Mutating a nanobody against the ribonuclease VapC

Target, bacterial ribonuclease VapC: MAVKHCLDSNVLVYAFSKAPRDAAKARVAREWIAREDWGVTVQVLQEFYVNAVRTPHELGHDDALAMIEEIAGSRPVGVIDLPLMRHALQLKNRYRIAYWDAAVIAGARRLGASVLVSEDLAHGQDYGGVRVLNPFSPA

Starting binder, a nanobody (VHH): EVQLVESGGGLVQAGGSLGLSCSASGLTVSKKSMGWYRQAPGKQREFVARIFSEGFLLYADTVKGRFTISRDNAKNTVYLQMNSLKPEDTAVYYCSSYNSGGGSYWGQGTLVTVSS

Here is the predicted structure of the unmutated complex.
Amino acid sequence: MAVKHCLDSNVLVYAFSKAPRDAAKARVAREWIAREDWGVTVQVLQEFYVNAVRTPHELGHDDALAMIEEIAGSRPVGVIDLPLMRHALQLKNRYRIAYWDAAVIAGARRLGASVLVSEDLAHGQDYGGVRVLNPFSPA
Amino acid sequence: EVQLVESGGGLVQAGGSLGLSCSASGLTVSKKSMGWYRQAPGKQREFVARIFSEGFLLYADTVKGRFTISRDNAKNTVYLQMNSLKPEDTAVYYCSSYNSGGGSYWGQGTLVTVSS
């Protein structure tokens, strides 16, 4: 089922940050998670788990597992397969971006999303019909 | 041994309020992600609300703005305050926690009936 937005893993990680400097970002991230017009790919969930449980975040396995399962039960989750990797390689070559960024964009496209919500790519940049929205730098 | 015991279910009129409790033993609610689920007759069990050990709250779309999950760490208890109840909220409500090694712990459930 198509959704307008794809969330990147950094949004999910910020929702659990306890660092005082991240308080505003955590609030924004939690507001995005509460919406119903977004999806993710398996790659996003994998990156979330790996980044969330290690230093400096050290989210417990239980919280990470719970978040993954609640997303999987309530939001579209795009699979990762060879056609998606091929699309990512084309995007990487065309836009000269890191592979994993290209893979997230390809995943967003597969979900039918026109917006990737992420801190890590240039706000407002369009990558083959997917525009990046940095939710932590709105103005 | 982990035990989760729900209480507070009952009959309530549409538009009313009801508070559920989940008393836990064998785990510490402040260190676990605790959730509420519900199952109506003939339907699959569905997510209602979750409180993560870090304090983040998550709600199903169908209950946002009406239900509030909370916990009392001193009593090792999780709560679900249900306001503006609808007949569609009629279900057996279950408290749950994920087991770190896979699977879930479940309580016995408490029945909530909302009459029109």
């Amino acid at each position: 089922m198509a959704v307008k937005h794809c969330l990147d893993s950094n949004v999910l990680v910020y929702a659990f940050s306890k660092a005082p400097r991240d308080a505003a970002k955590a609030r924004v991230a939690r507001e995005w998670i509460a919406r119903e017009d977004w999806g993710v790919t398996v790659q996003v969930l994998q990156e979330f788990y790996v980044n969330a449980v290690r230093t400096p975040h050290e989210l417990g396995h239980d919280d990470a597992l719970a978040m993954i399962e609640e997303i999987a039960g309530s939001r579209p989750v795009g699979v990762i397969d060879l056609p998606l990797m091929r699309h990512a390689l084309q995007l990487k070559n065309r836009y000269r971006i890191a592979y994993w960024d290209a893979a997230v964009i390809a995943g967003a496209r597969r979900l039918g999303a026109s917006v990737l919500v992420s801190e890590d790519l240039a706000h407002g940049q369009d990558y083959g019909g997917v525009r990046v929205l940095n939710p932590f730098s709105p103005a | 041994e982990v035990q989760l015991v729900e209480s507070g279910g009952g009959l309530v009129q549409a538009g009313g309020s009801l508070g559920l409790s989940c008393s836990a033993s064998g785990l510490t609610v402040s260190k676990k992600s605790m959730g509420w689920y519900r199952q109506a007759p003939g339907k699959q069990r569905e997510f209602v609300a979750r409180i993560f050990s870090e304090g983040f709250l998550l709600y199903a779309d169908t209950v946002k703005g009406r239900f509030t999950i909370s916990r009392d760490n001193a009593k090792n208890t999780v709560y679900l305050q249900m306001n503006s109840l609808k007949p569609e909220d009629t279900a057996v409500y279950y408290c749950s926690s994920y087991n770190s090694g896979g699977g879930s712990y479940w309580g016995q459930g408490t029945l909530v009936t909302v009459s029109s």

The site is largely helical, with a nonpolar patch (target F16, A66 and M67) alongside acidic residues (target D62, D63, E69 and E70) and basic ones (target K18 and R30). The starting binder covers the patch mainly with CDR2, while all three CDRs and the framework meet the acids.

Numbering runs sequentially along each chain and follows no antibody scheme. Every mutation is made in the binder, on the best design so far, called the template. All structures and binding outcomes here are computed predictions, not measurements.

Trial 1. Problem: Could you check whether F56T is predicted to give the target a stronger partner than the starting design? Solution: Yes, a stronger partner. In CDR2, F56 lies against target F16, R30 and M67. Threonine keeps the F16 contact and hydrogen-bonds to target K18, while binder L58 moves from target E70 to R30 and M67. The smaller side chain may help by making room for that leucine. T56 joins the template.

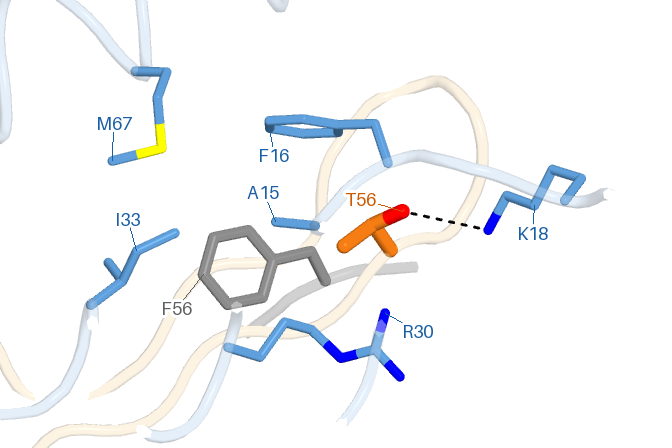
F56T beside target F16, K18, R30 and M67, with the old side chain gray, the new one orange and target residues blue. The close-ups each come from a single predicted structure, whose polar contacts are dashed; a bond that most other predictions lack is treated as absent in the text.

Trial 2. Problem: For predicted binding, is L57F an upgrade or a downgrade? Solution: A large downgrade. L57 in CDR2 only grazes target R30, yet the phenylalanine variant cannot be placed reliably on the target. So slight a contact does not explain the loss.

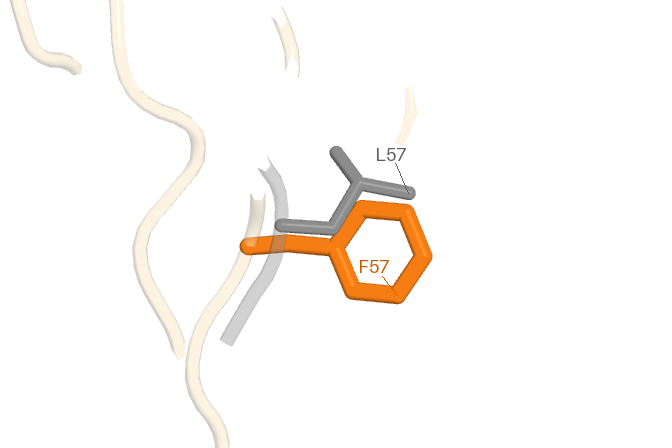
L57F, with no target residue near enough to draw.

Trial 3. Problem: True or false: relative to the template, L58W is expected to favor binding. Solution: False; it is expected to disfavor binding. L58 in CDR2 rests against target R30, I33 and M67. Tryptophan keeps the latter two but trades R30 for target E70, and binder D61 ends up near the like-charged target E36. The bulky ring probably fits this spot less well.

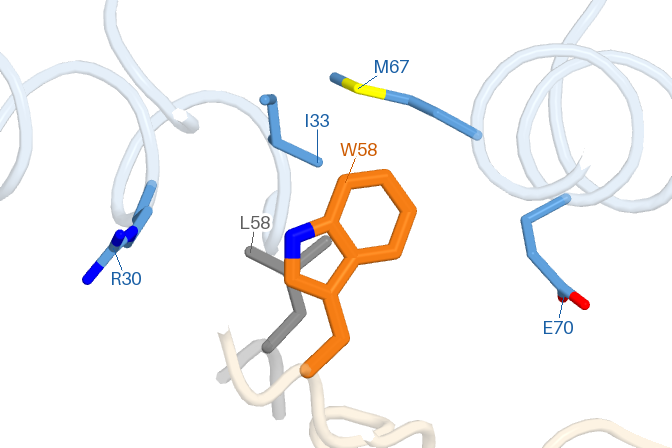
L58W with target R30, I33, M67 and E70.

Trial 4. Problem: State how Y98S alters the modelled interaction with the target. Solution: The interaction is diminished. Y98 in CDR3 lies on target A66 and E69 and hydrogen-bonds to target E70. Serine touches target D62 instead, and binder R50 loses its salt bridge to E70. New contacts, including a backbone hydrogen bond from binder G103 to target E69, apparently cannot compensate.

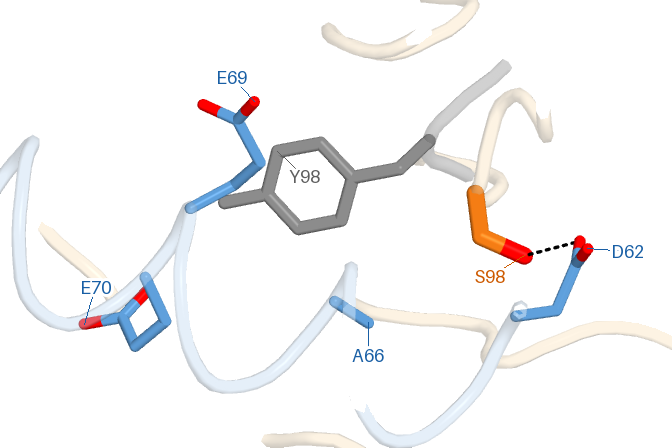
Y98S with target D62, A66, E69 and E70.

Trial 5. Problem: What do E54K and T56K together do to predicted affinity? Solution: They reduce it sharply. In the template's CDR2, E54 forms a salt bridge with target K18 and T56 hydrogen-bonds to it. The variant has no dependable binding pose. Repulsion between the new lysines and K18 is plausible, though neither mutation can be blamed alone.

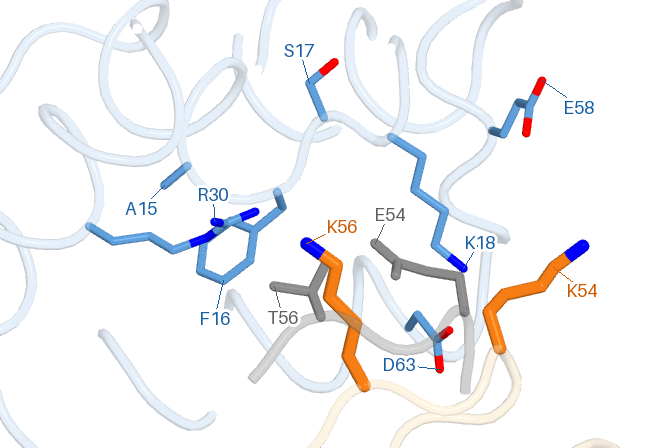
E54K and T56K with target F16, K18, R30 and D63.

Trial 6. Problem: Is S33Y predicted to give the target a stronger partner than the template? Solution: No, a far weaker one. S33 in CDR1 sits just within reach of target D63 and A66, and with tyrosine no convincing complex emerges. There may be too little space here for a ring.

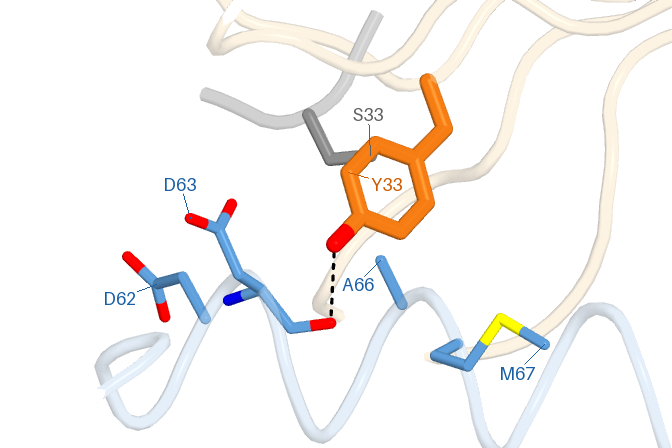
S33Y with target D62, D63, A66 and M67.

Trial 7. Problem: For modelled binding, is L58V an upgrade or a downgrade? Solution: A steep downgrade. Leucine reaches target R30, I33 and M67, whereas the valine variant finds no settled position. Valine is also nonpolar but is a carbon shorter, which suggests that reach matters.

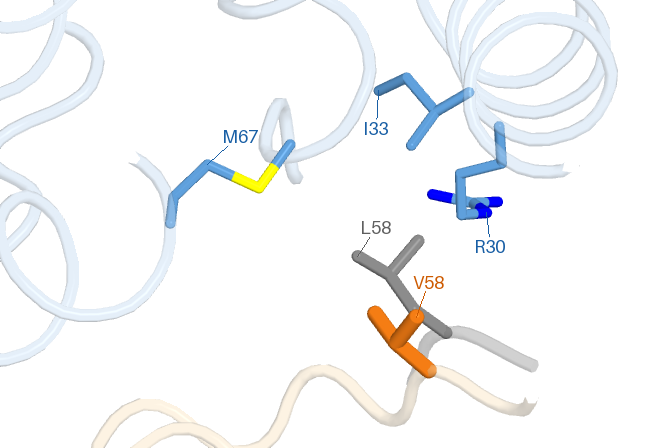
L58V with target R30, I33 and M67.

Trial 8. Problem: True or false: L58A is predicted to favor binding relative to the template. Solution: False; it is predicted to disfavor binding strongly. Alanine removes most of the side chain that meets target R30, I33 and M67, and the binder's placement again becomes uncertain. Together with valine and tryptophan, this points to a need for a nonpolar side chain of about leucine's size.

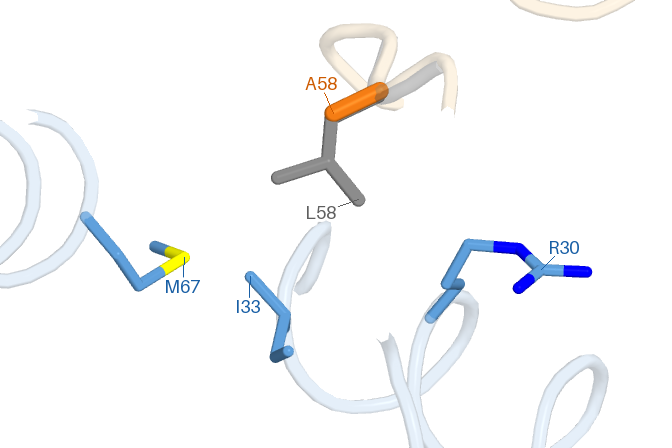
L58A laid onto the template's pose, with target R30, I33 and M67.

Trial 9. Problem: State how E54N alters the computed interaction. Solution: The interaction is enhanced. E54 pairs with target K18 and touches target L59, but also holds a negative charge near target D63. Asparagine gives up the salt bridge and the L59 contact, keeps the backbone hydrogen bond to D63 and adds a hydrogen bond to the backbone of target F16. That bond and the relief of repulsion seem to outweigh the losses. N54 is carried forward.

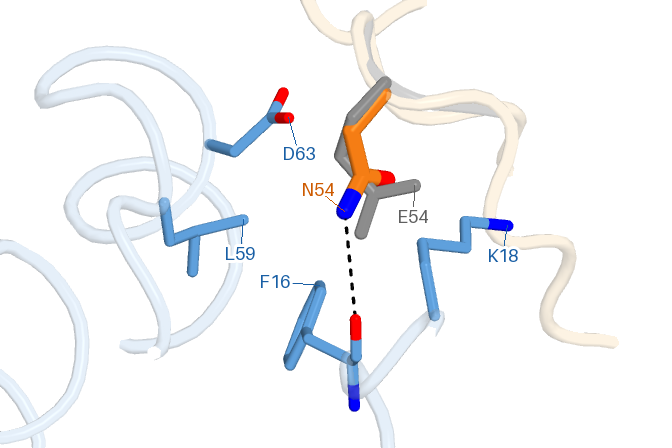
E54N with target F16, K18, L59 and D63.

Trial 10. Problem: What do L57I and S104A together do to expected affinity? Solution: They raise it. Position 57 only brushes target R30 with either side chain, and position 104 in CDR3 makes no lasting target contact before or after. Binder S100 regains a backbone hydrogen bond to target H61 that the starting design has. The benefit may be indirect and cannot be assigned to either mutation. Both enter the template.

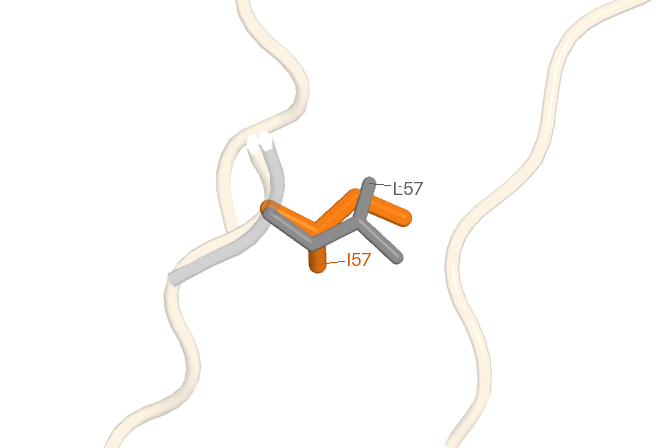
L57I, with no target residue near enough to draw.

Trial 11. Problem: Could you check whether S100Y gives the target a stronger predicted partner than the template? Solution: No, a weaker one. S100 in CDR3 hydrogen-bonds to target D62 and, through its backbone, to target H61. Tyrosine loses both bonds and simply leans on H61, so a short hydroxyl side chain appears better suited here.

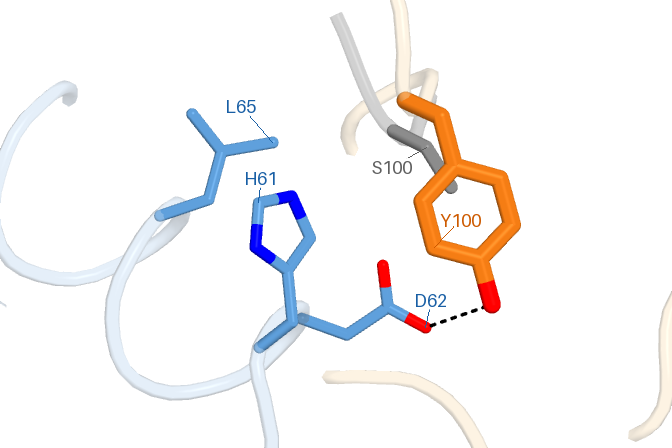
S100Y with target H61, D62 and L65.

Trial 12. Problem: For computed binding, is S33G an upgrade or a downgrade? Solution: A large downgrade. Serine only skims target D62, D63 and A66. With glycine the binder shifts, and the backbone at position 33 hydrogen-bonds to target E70. Other contacts form, but binder K32 loses its salt bridge to target D62 and binder Y37 loses its hold on E70. Serine may steady the loop where glycine is too flexible and tyrosine too large.

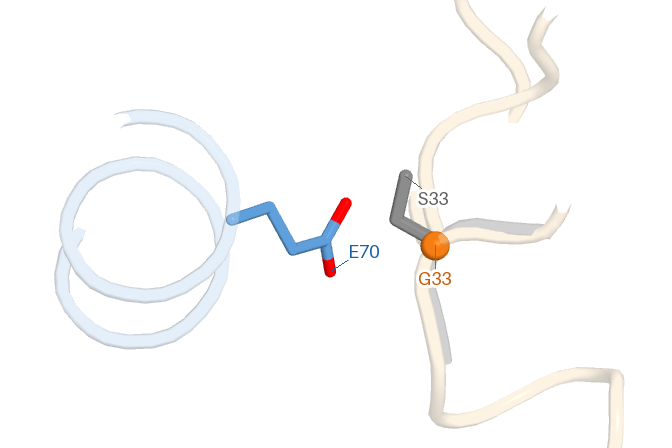
S33G with target E70, the old binder laid onto the new pose.

Trial 13. Problem: True or false: relative to the template, F52Y, L58I and G101D together are expected to favor binding. Solution: True. In CDR2, Y52 covers target F16, D63, A66 and M67 just as phenylalanine does. L58 touches target R30 and M67 in this template, while the equally sized I58 touches target R30 and I33. Position 101 in CDR3 stays at the fringe of target L65. These modest changes do not reveal which mutation helps, and all three are kept.

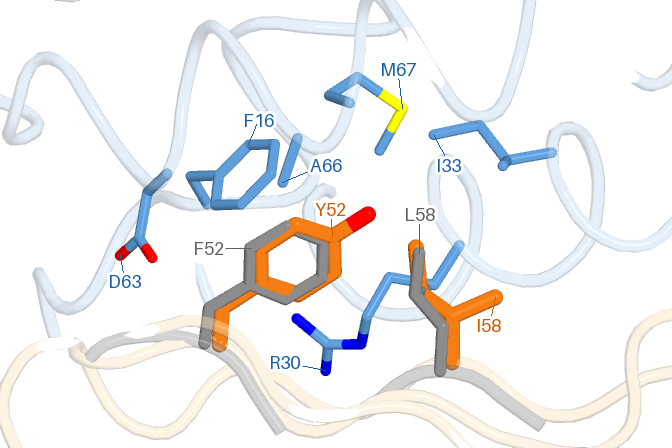
F52Y and L58I with target F16, R30, I33, D63, A66 and M67.

Trial 14. Problem: State how S33Y and Y98E together alter the predicted interaction. Solution: It is greatly diminished, and no reliable pose remains. Y98E removes the ring that lies on target A66 and E69 and would bring a negative charge toward target E69 and E70. However, S33Y is already very damaging alone in trial 6, so glutamate's share is unknown.

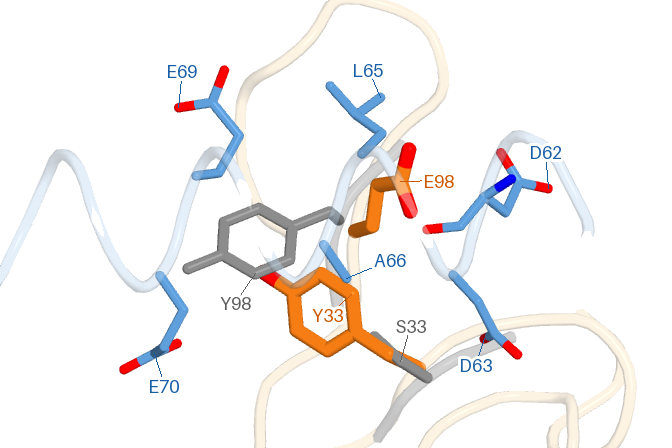
S33Y and Y98E laid onto the template's pose, with target D62, D63, A66, E69 and E70.

Trial 15. Problem: What do Y98R and S100R together do to modelled affinity? Solution: They reduce it greatly. R98 still lies on target A66 and E69 but lacks tyrosine's hydrogen bond to target E70. R100 keeps the backbone bond to target H61 and replaces serine's hydrogen bond to target D62 with a salt bridge. The two effects cannot be separated, but opposite charge alone seems insufficient on this acidic surface.

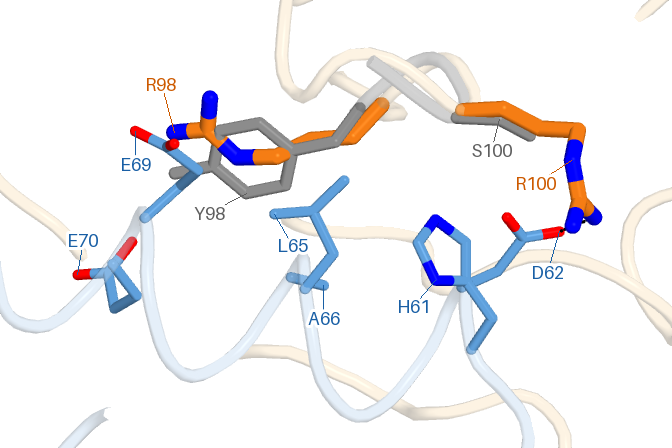
Y98R and S100R with target H61, D62, A66, E69 and E70.

Trial 16. Problem: Is Y98L expected to give the target a stronger partner than the template? Solution: No, a much weaker one. Leucine preserves the contacts with target A66 and E69 but cannot hydrogen-bond to target E70. Serine and arginine also miss that bond, so tyrosine's hydroxyl, held at the end of a ring, probably matters.

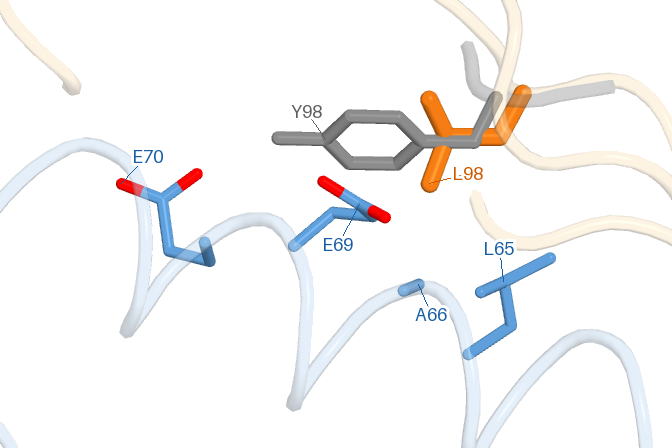
Y98L with target L65, A66, E69 and E70.

Trial 17. Problem: For predicted binding, is S100I an upgrade or a downgrade? Solution: A severe downgrade. Isoleucine retains the backbone bond to target H61 but has no hydroxyl to offer target D62. Tyrosine also loses the D62 bond, which suggests that it is valuable, although the contacts do not explain why isoleucine costs more.

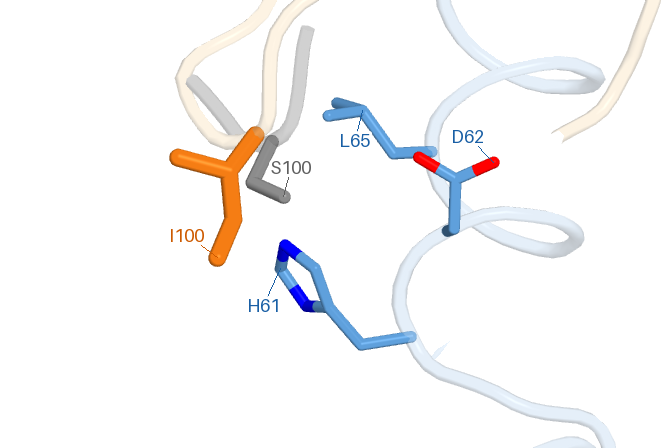
S100I with target H61, D62 and L65.

Trial 18. Problem: True or false: relative to the template, G102K is predicted to favor binding. Solution: False; predicted binding is far weaker. G102 in CDR3 lightly touches target L65 and E69, while lysine finds no steady partner. Binder K64 gains a salt bridge to target E31, but binder Y98 and S100 lose their hydrogen bonds to target E70 and H61, respectively. Glycine may permit the loop shape those bonds require.

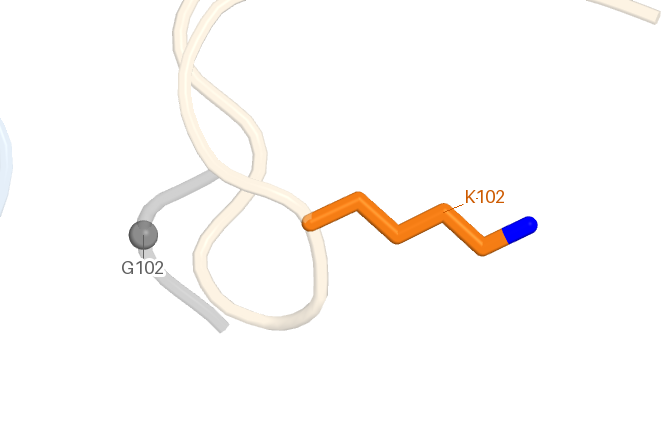
G102K, the old binder laid onto the new pose, with no target residue near enough to draw.

The best design overall is the template from trial 13: EVQLVESGGGLVQAGGSLGLSCSASGLTVSKKSMGWYRQAPGKQREFVARIYSNGTIIYADTVKGRFTISRDNAKNTVYLQMNSLKPEDTAVYYCSSYNSDGGAYWGQGTLVTVSS

It carries F52Y, E54N, F56T, L57I, L58I, G101D and S104A. It is predicted to bind far better than the starting design, and its interface is modelled with confidence.

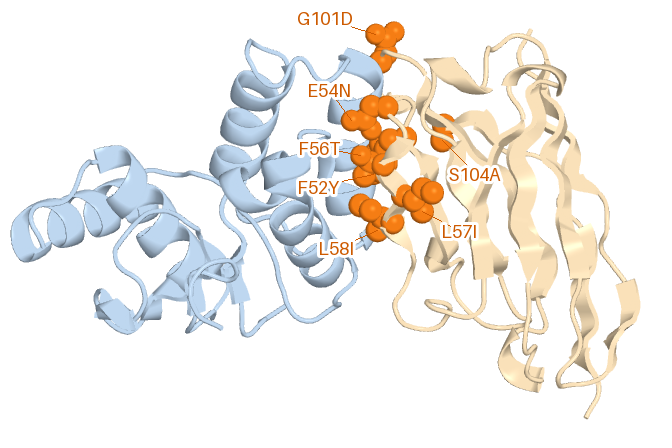
The whole final complex, with the target pale blue, the binder pale orange and side chains that differ from the start as orange spheres.

What does this target want from a binder? Along its acidic face, the predictions favor well-placed hydrogen bonds: binder Y98 to target E70, binder S100 to target D62 and H61, and binder S53 to target D63. Binder K32 forms a salt bridge with target D62, and binder Y37, F47 and R50 gather around target E70, although these four and S53 are never varied.

Around the nonpolar patch, the predictions favor an aromatic ring at binder position 52 over target F16, A66 and M67, and leucine or isoleucine at binder position 58 against target R30 and I33. Near target F16 and K18, they favor small, neutral polar side chains, namely binder N54 and T56.

The predictions also favor keeping binder S33 and G102, despite their slight contacts. In the binder, they argue against phenylalanine at 57, a shorter or much larger side chain at 58, paired lysines at 54 and 56, and trading the hydrogen bonds at 98 and 100 for nonpolar bulk or positive charge.